The binder covers an acidic surface of a lipocalin-like protein from Flavobacteriaceae, where exposed loops meet short stretches of strand and carboxylates alternate with hydrophobic side chains.

Target sequence: MKKFILFFAISLTILSCNSDDDAISNETTVVGSWKLIEVYLDPGDGSGDFEPVTSEKIVEFRANGSVLSNGSICQPSPAIGESTSGTYSTEELIIVSEDCVDTELDIQYRLDGNNLILNYPCIEACSEKYVRL

Starting antibody Fv: VH: DVQLQESGPSLVKPSQTLSLTCSVTGDSVTSGFWSWIRKFPGNRLEYMGYVNLKGSAYYNPSLKSRISITRDTSKNQYYLDLNSVTTEDTATYYCANLRKDYWGQGTLVTVSA VL: DIVLTQSPATLSVTPGNSVSLSCRASQSVNIRLHWYQQKSHESPRLLIKAASVRESGIPSRFSGSGSGTDFTLSINSVETEDFGMYFCQQKNNLPITFGGGTKLEIK

Backbone model:
């Protein structure tokens, strides 16, 4: 069994230079399933912070460039049941979905340590924090 | 290869309706967000609005109720109608898909008596 | 509306020198700030997206930085083809708004 090749491709963290890596290295880093653990709430005065939530919302980034969720990838919400899907860009760090019909604006994602952050285009800051499954 | 092309009058009289067509080839107007943007003399750019993949529109509040953006999916075109124009509406008008960075060549529309 | 203030309005430079163009937003736009170039008689062309990500095909002499309210477009070793207008654009809120532009011209 030769699975060490995936670990060579996963040495993505060294790939901040991007000189010797396969084209899929950044996608492998975000690729996987992520469970919602916190929502960023700002009451409009810049005093917001991430607050824990109990939710079964999962966002899956697939190696083929698709993103899927059992909840909304269009707005911050711990609700599940209305699945959404879209695509993501490893260069711009965005999610684009035709399920998000109410705005042309894009959802931003980033990795922050062991967490995935989804930042939604809101007048007030609004984000979700996920942990890898 | 995707191309956006504006067509319509280059001269419109005050109080008339400015009507422009954007013809899209190489992509579908049912995919994504299709916008109108104008550039005034003096290089000020203004985002006017869009029609989305469902045929619903967003309009910049600065245009009040003067603006309409519609589409015809069978012709793969979308349209700008701007009512009750004044000389302040003189600008170069662009159709665009900002998410995909598609722009038309732009068409200068002069509003003059 | 989010107001984007670009400075300077005009920037004169000798080819080979480096320049920085400023864009300041009236409120935070996170990193949802984009830079466009528009040469005479041409359509706008996206240079930098998401504050710092070069669009495909854009020369490496162009770079962007900043977040929140203060953003910079840098052009390292300006070439004669770089002269024209530069606009910042925010996509944090509708309506999308543009800065007033910086004209880059030969000194």
């Amino acid at each position: 069994m030769k699975k060490f090749i995936l670990f060579f491709a996963i040495s993505l963290t060294i790939l901040s230079c991007n000189s010797d890596d396969d084209a899929i290295s950044n996608e492998t880093t975000v690729v996987g399933s992520w469970k919602l653990i916190e929502v960023y709430l700002d009451p409009g005065d810049g005093s917001g912070d991430f607050e824990p939530v109990t939710s079964e919302k999962i966002v899956e980034f697939r190696a083929n460039g698709s993103v899927l969720s059992n909840g909304s990838i269009c707005q911050p919400s711990p609700a599940i049941g209305e699945s959404t899907s879209g695509t993501y860009s490893t260069e711009e760090l965005i999610i684009v979905s035709e399920d998000c019909v109410d705005t042309e604006l894009d959802i931003q994602y980033r990795l922050d340590g062991n967490n995935l952050i989804l930042n939604y285009p809101c007048i007030e800051a609004c984000s979700e924090k996920y942990v890898r499954l | 290869d995707v191309q956006l092309q504006e067509s319509g009058p280059s001269l419109v009289k005050p109080s008339q309706t400015l009507s422009l067509t954007c013809s899209v080839t190489g992509d579908s107007v049912t995919s994504g967000f299709w916008s109108w943007i104008r550039k005034f003399p003096g290089n000020r750019l203004e985002y006017m609005g869009y029609v989305n993949l469902k045929g619903s529109a967003y309009y910049n509040p600065s245009l009040k109720s003067r603006i309409s953006i519609t589409r015809d999916t069978s012709k793969n075109q979308y349209y700008l109608d701007l009512n009750s124009v004044t000389t302040e509406d003189t600008a170069t008008y662009y159709c665009a898909n900002l998410r995909k960075d598609y722009w038309g060549q732009g068409t200068l529309v002069t509003v003059s008596a | 509306d989010i107001v984007l203030t670009q400075s300077p309005a005009t920037l004169s430079v000798t080819p080979g020198n480096s320049v920085s163009l400023s864009c300041r937003a009236s409120q935070s736009v996170n990193i949802r700030l984009h830079w466009y170039q528009q040469k005479s008689h041409e359509s706008p062309r996206l240079l930098i997206k998401a504050a710092s990500v070069r669009e495909s095909g854009i020369p490496s002499r162009f770079s962007g930085s900043g977040s929140g309210t203060d953003f910079t477009l840098s052009i390292n070793s300006v070439e004669t083809e770089d002269f024209g207008m530069y606009f910042c654009q925010q996509k944090n809120n509708l309506p999308i708004t543009f800065g007033g532009g910086t004209k880059l011209e030969i000194k």

Every structure, gain, loss and neutral result here is computed, not measured. Binder residues carry H: (heavy) or L: (light) and are numbered sequentially along each chain; unprefixed residues belong to the target. Each step makes a substitution in the reference, the best design so far.

## Step 1

How does L:N30T alter the interaction with the target? It is predicted to enhance it. In CDR-L1, asparagine hydrogen-bonds to N119, whereas threonine bonds to Q108, and L:R32 also gives up a hydrogen bond to N119. The short hydroxyl side chain may suit this strand glutamine better. This variant becomes the reference.

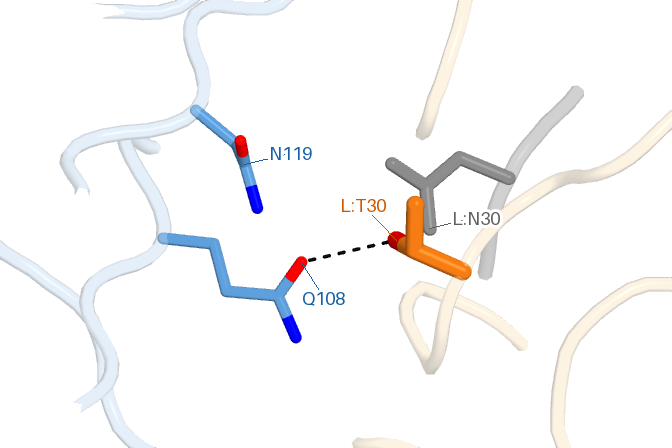
L:N30T near Q108 and N119, with the old side chain gray, the new one orange and target residues blue. Here and below, any dashes link polar atoms that lie close in one sampled model; some don't hold up in repeat predictions, and the text doesn't count them.

## Step 2

Suppose someone swaps in H:R99K. Is that an upgrade? No, a large predicted downgrade. This CDR-H3 arginine lies against E104, hydrogen-bonds to its backbone and forms a salt bridge with D106. Lysine keeps the charge but yields no reliable pose, suggesting that the broad guanidinium group is needed to engage both residues.

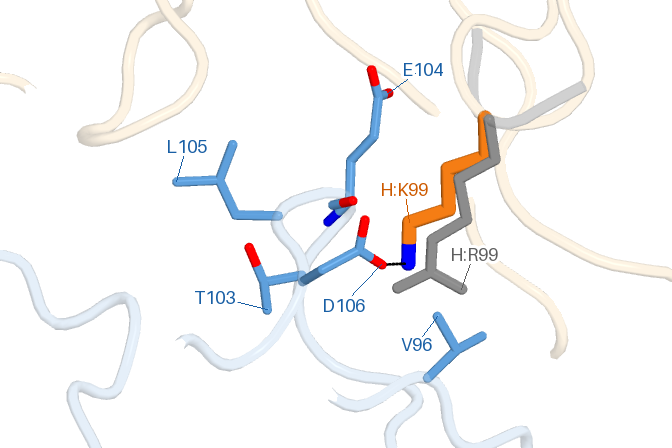
H:R99K with V96, E104 and D106.

## Step 3

Relative to the reference, would L:E55A be expected to raise or lower binding? Lower it, the prediction says. Neither glutamate nor alanine at this CDR-L2 position touches the target consistently, so the contacts leave the loss unexplained.

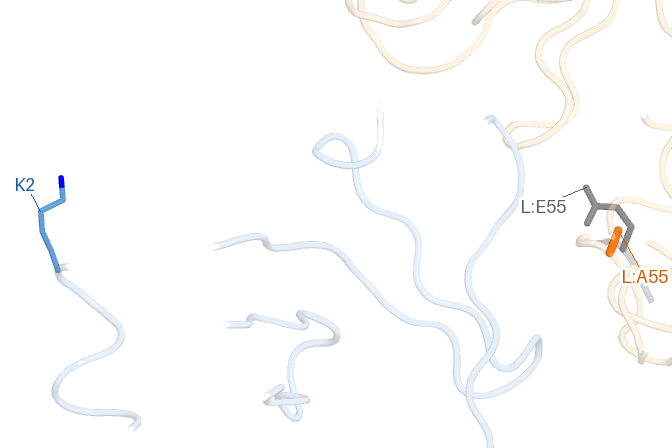
L:E55A with target K2.

## Step 4

What does L:K49Y do to the interaction? It is predicted to weaken it greatly. This framework lysine rests against E92 and forms a salt bridge with it. Tyrosine is bulkier and uncharged, which probably explains why the variant cannot be placed with confidence.

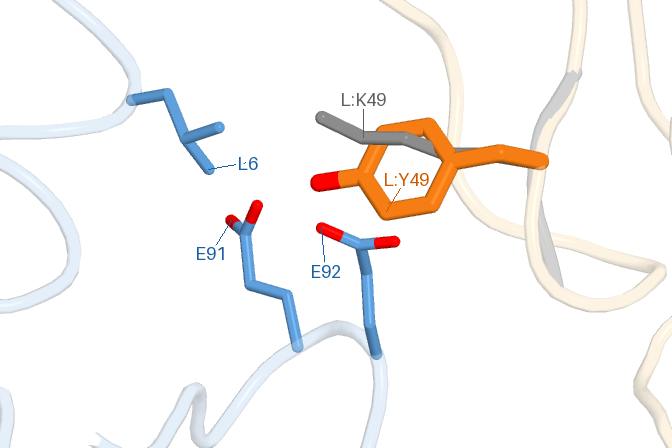
L:K49Y laid onto the earlier design's pose, with target L6, E91 and E92.

## Step 5

Would swapping in H:D101G be an upgrade? No, the prediction is more of a wash. Neither residue at this CDR-H3 position keeps contact with the target. H:R99 gains packing against V96, to no evident benefit, and the reference stays.

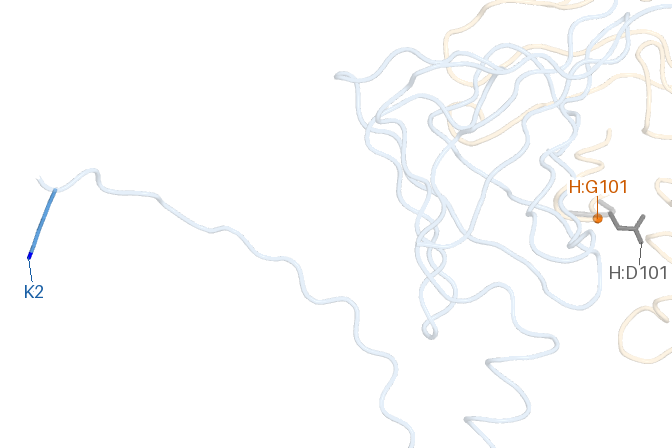
H:D101G with target K2.

## Step 6

Is L:K91Q predicted to raise or lower binding? It is expected to lower it sharply. This CDR-L3 lysine only grazes E104 and L105, yet glutamine leaves the pose uncertain. Positive charge beside the acidic loop may matter more than such light contact suggests.

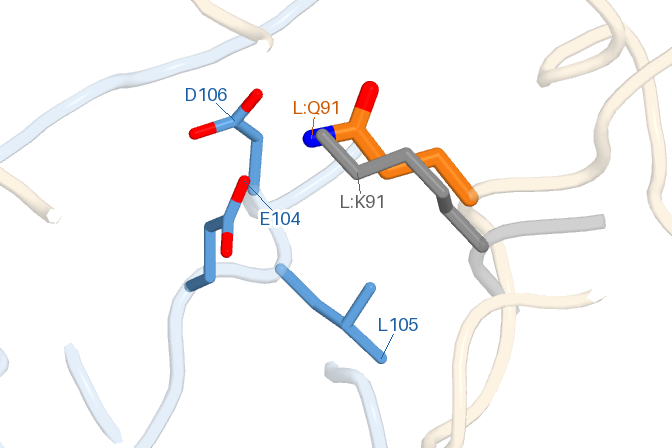
L:K91Q with E104, L105 and D106.

## Step 7

How does H:N52D affect the interaction? The modelled interaction is much diminished. In CDR-H2, asparagine hydrogen-bonds to the V101 backbone; with aspartate, no dependable pose emerges. Aspartate has nearly the same shape but lacks the amide's hydrogen-bond donor and adds negative charge near an acidic loop. Either could be responsible.

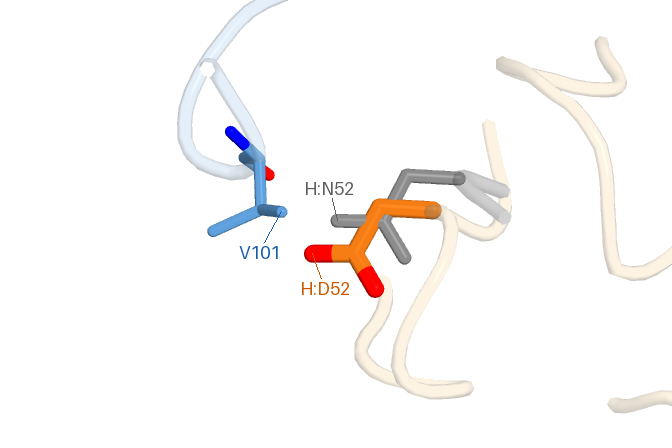
H:N52D with V101.

## Step 8

Suppose H:F33Y goes in. Does modelled binding improve? No, it is predicted to fall steeply. This CDR-H1 phenylalanine nestles against V101, T103 and E104. Tyrosine adds only a hydroxyl, yet the pose becomes unreliable, perhaps because the site has no room or partner for it.

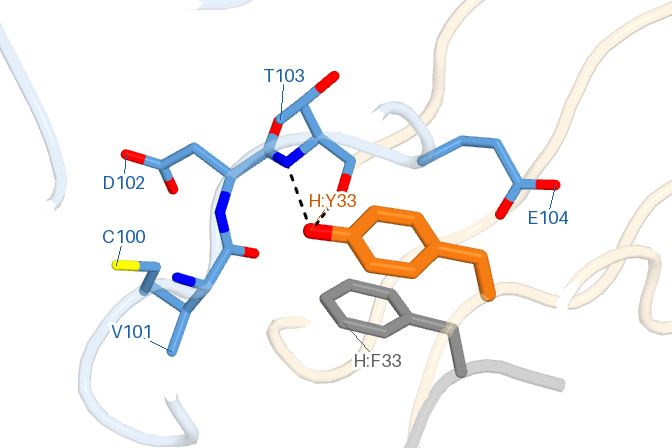
H:F33Y with V101, T103 and E104.

## Step 9

Against the reference, would L:E55G be expected to raise or lower binding? The computed effect is to lower it. Glycine, like glutamate, has no lasting target contact, and H:R99 gains packing against V96. Neither fact explains the decline, though glutamate might help organize the binder itself.

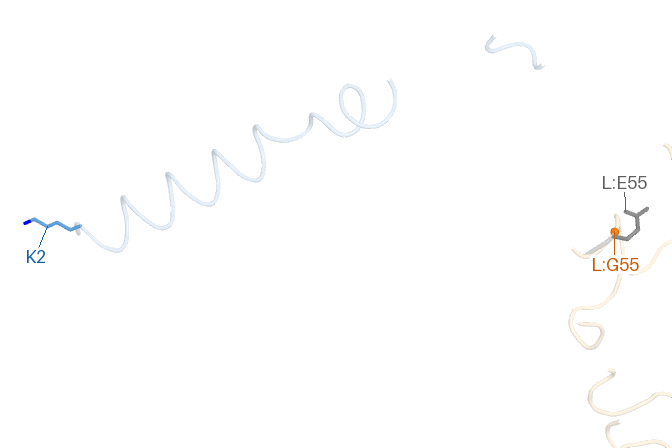
L:E55G with target K2.

## Step 10

How does L:I31L alter the interaction? It leaves the computed interaction about the same. In CDR-L1, isoleucine brushes E92 and Q108, and leucine brushes only Q108. Elsewhere, H:R99 gains contact with V96 while H:S35 loses a hydrogen bond to E104. This peripheral position seems to accept either isomer, and the reference is kept.

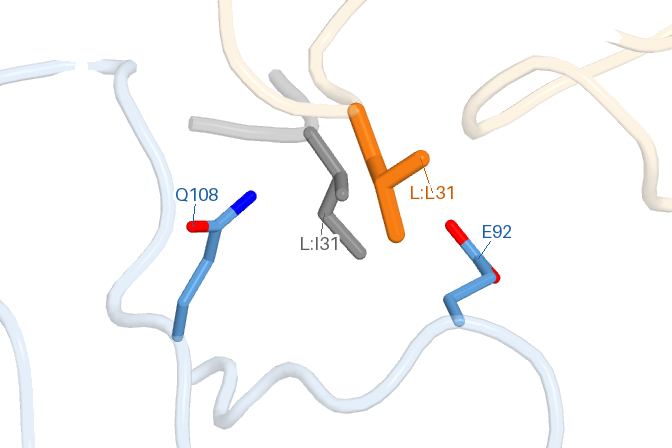
L:I31L with E92 and Q108.

## Step 11

Would L:E55F be an upgrade? No, a predicted downgrade. An aromatic ring replaces a glutamate that has no regular target partner, and the pose becomes doubtful. Since small replacements also lose ground, the missing carboxylate is a likelier common cause than size.

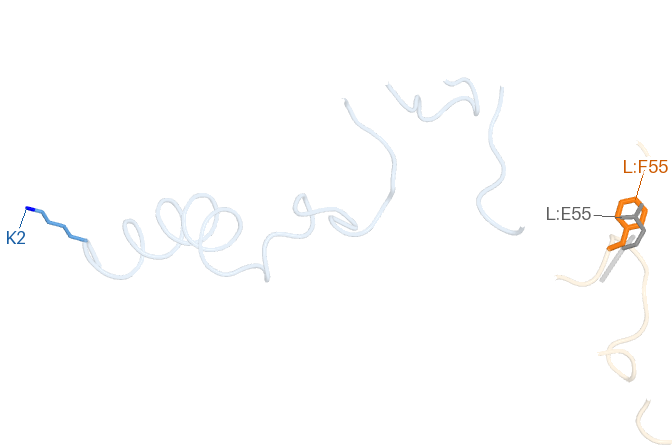
L:E55F with target K2.

## Step 12

Is H:L98W expected to raise or lower binding? It is predicted to lower it, and by a lot. This CDR-H3 leucine sits against E104, right beside H:R99. The tryptophan variant has no trustworthy pose, plausibly because the large indole crowds the target loop.

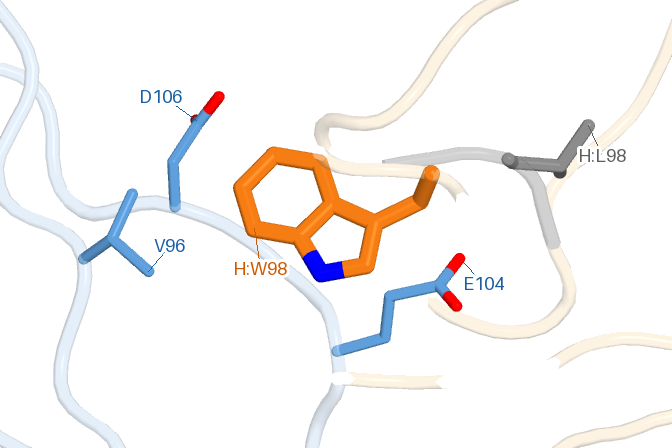
H:L98W with V96, E104 and D106.

## Step 13

What does L:E55R do to the interaction? It is predicted to diminish it severely, and the complex cannot be modelled with confidence. Glutamate has no stable target contact to lose, but reversing its charge costs more than removing it. That points to an indirect electrostatic role, although the contacts cannot confirm one.

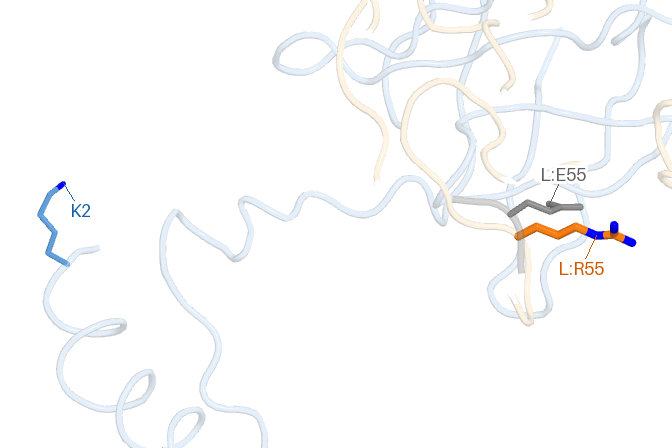
L:E55R with target K2.

## Step 14

Suppose someone introduces H:L53P. Is that an upgrade? Yes, a large predicted one. Proline leans on V101, as leucine does. Elsewhere, hydrogen bonds appear from H:Y50 to the E104 backbone, L:R32 to the E92 backbone and L:N92 to Q108, while L:I96 loses contact with L105. Proline may stiffen CDR-H2 in a shape that seats both chains better. This variant is the new reference.

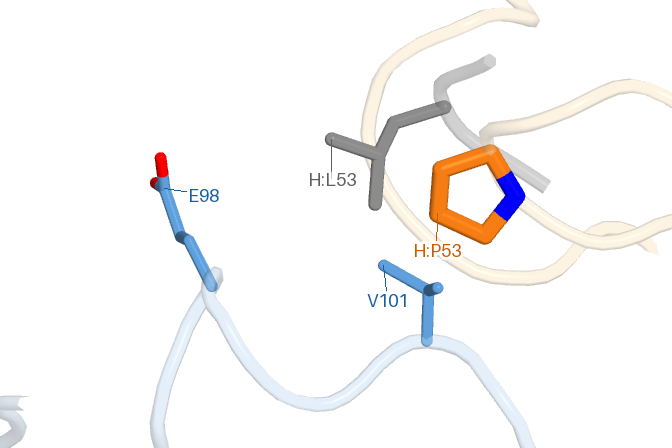
H:L53P with E98 and V101.

## Step 15

Relative to the reference, would L:R32Q be expected to raise or lower binding? Raise it, by the prediction. In CDR-L1, both arginine and glutamine hydrogen-bond to the E92 backbone and lie against Q108. The unchanged contacts do not explain the gain, though a shorter, neutral side chain may make them with less strain. The substitution is kept.

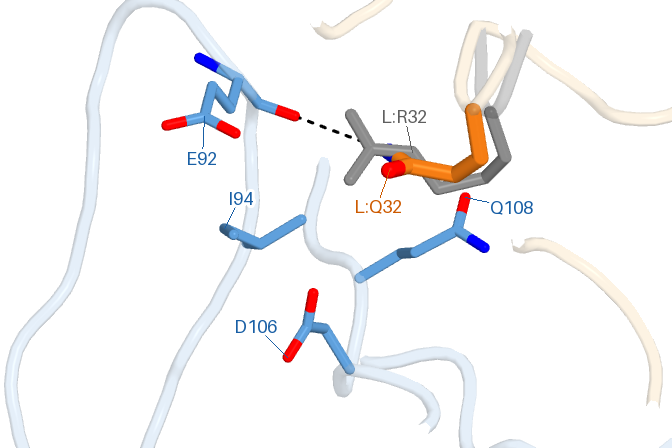
L:R32Q with E92, I94, D106 and Q108.

## What the target wants

The best design carries L:N30T + H:L53P + L:R32Q. Its modelled interface is confident, and its predicted binding is far better than at the start.

Final sequence: VH: DVQLQESGPSLVKPSQTLSLTCSVTGDSVTSGFWSWIRKFPGNRLEYMGYVNPKGSAYYNPSLKSRISITRDTSKNQYYLDLNSVTTEDTATYYCANLRKDYWGQGTLVTVSA VL: DIVLTQSPATLSVTPGNSVSLSCRASQSVTIQLHWYQQKSHESPRLLIKAASVRESGIPSRFSGSGSGTDFTLSINSVETEDFGMYFCQQKNNLPITFGGGTKLEIK

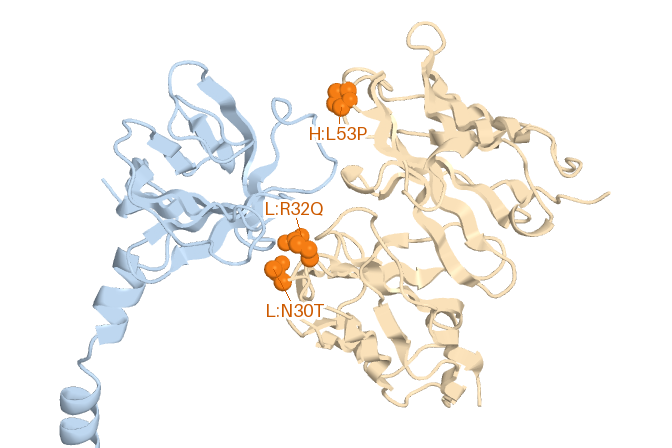
The final complex, with the target pale blue, the binder pale orange and the side chains that differ from the start as orange spheres.

The predictions favor a close fit around the loop from V101 to D106: phenylalanine at H:33, a neutral amide at H:52, proline at H:53 and leucine rather than tryptophan at H:98. H:Y47 and H:Y50 add hydrogen bonds and L:L94 covers L105, though these positions are untested.

They also favor well-placed positive charge. In the final model, H:R99 and L:K91 form salt bridges with D106, and L:K49 forms one with E92. Around Q108, neutral polar residues do well, namely threonine at L:30 and glutamine at L:32. L:31 tolerates leucine, and H:101 tolerates glycine.

The predictions argue against removing those salt-bridging charges, exchanging H:R99 for lysine, putting an acid at H:52, or adding bulk at H:33 or H:98. They also favor keeping L:E55, since every replacement tried fares worse even though it makes no consistent contact with the target.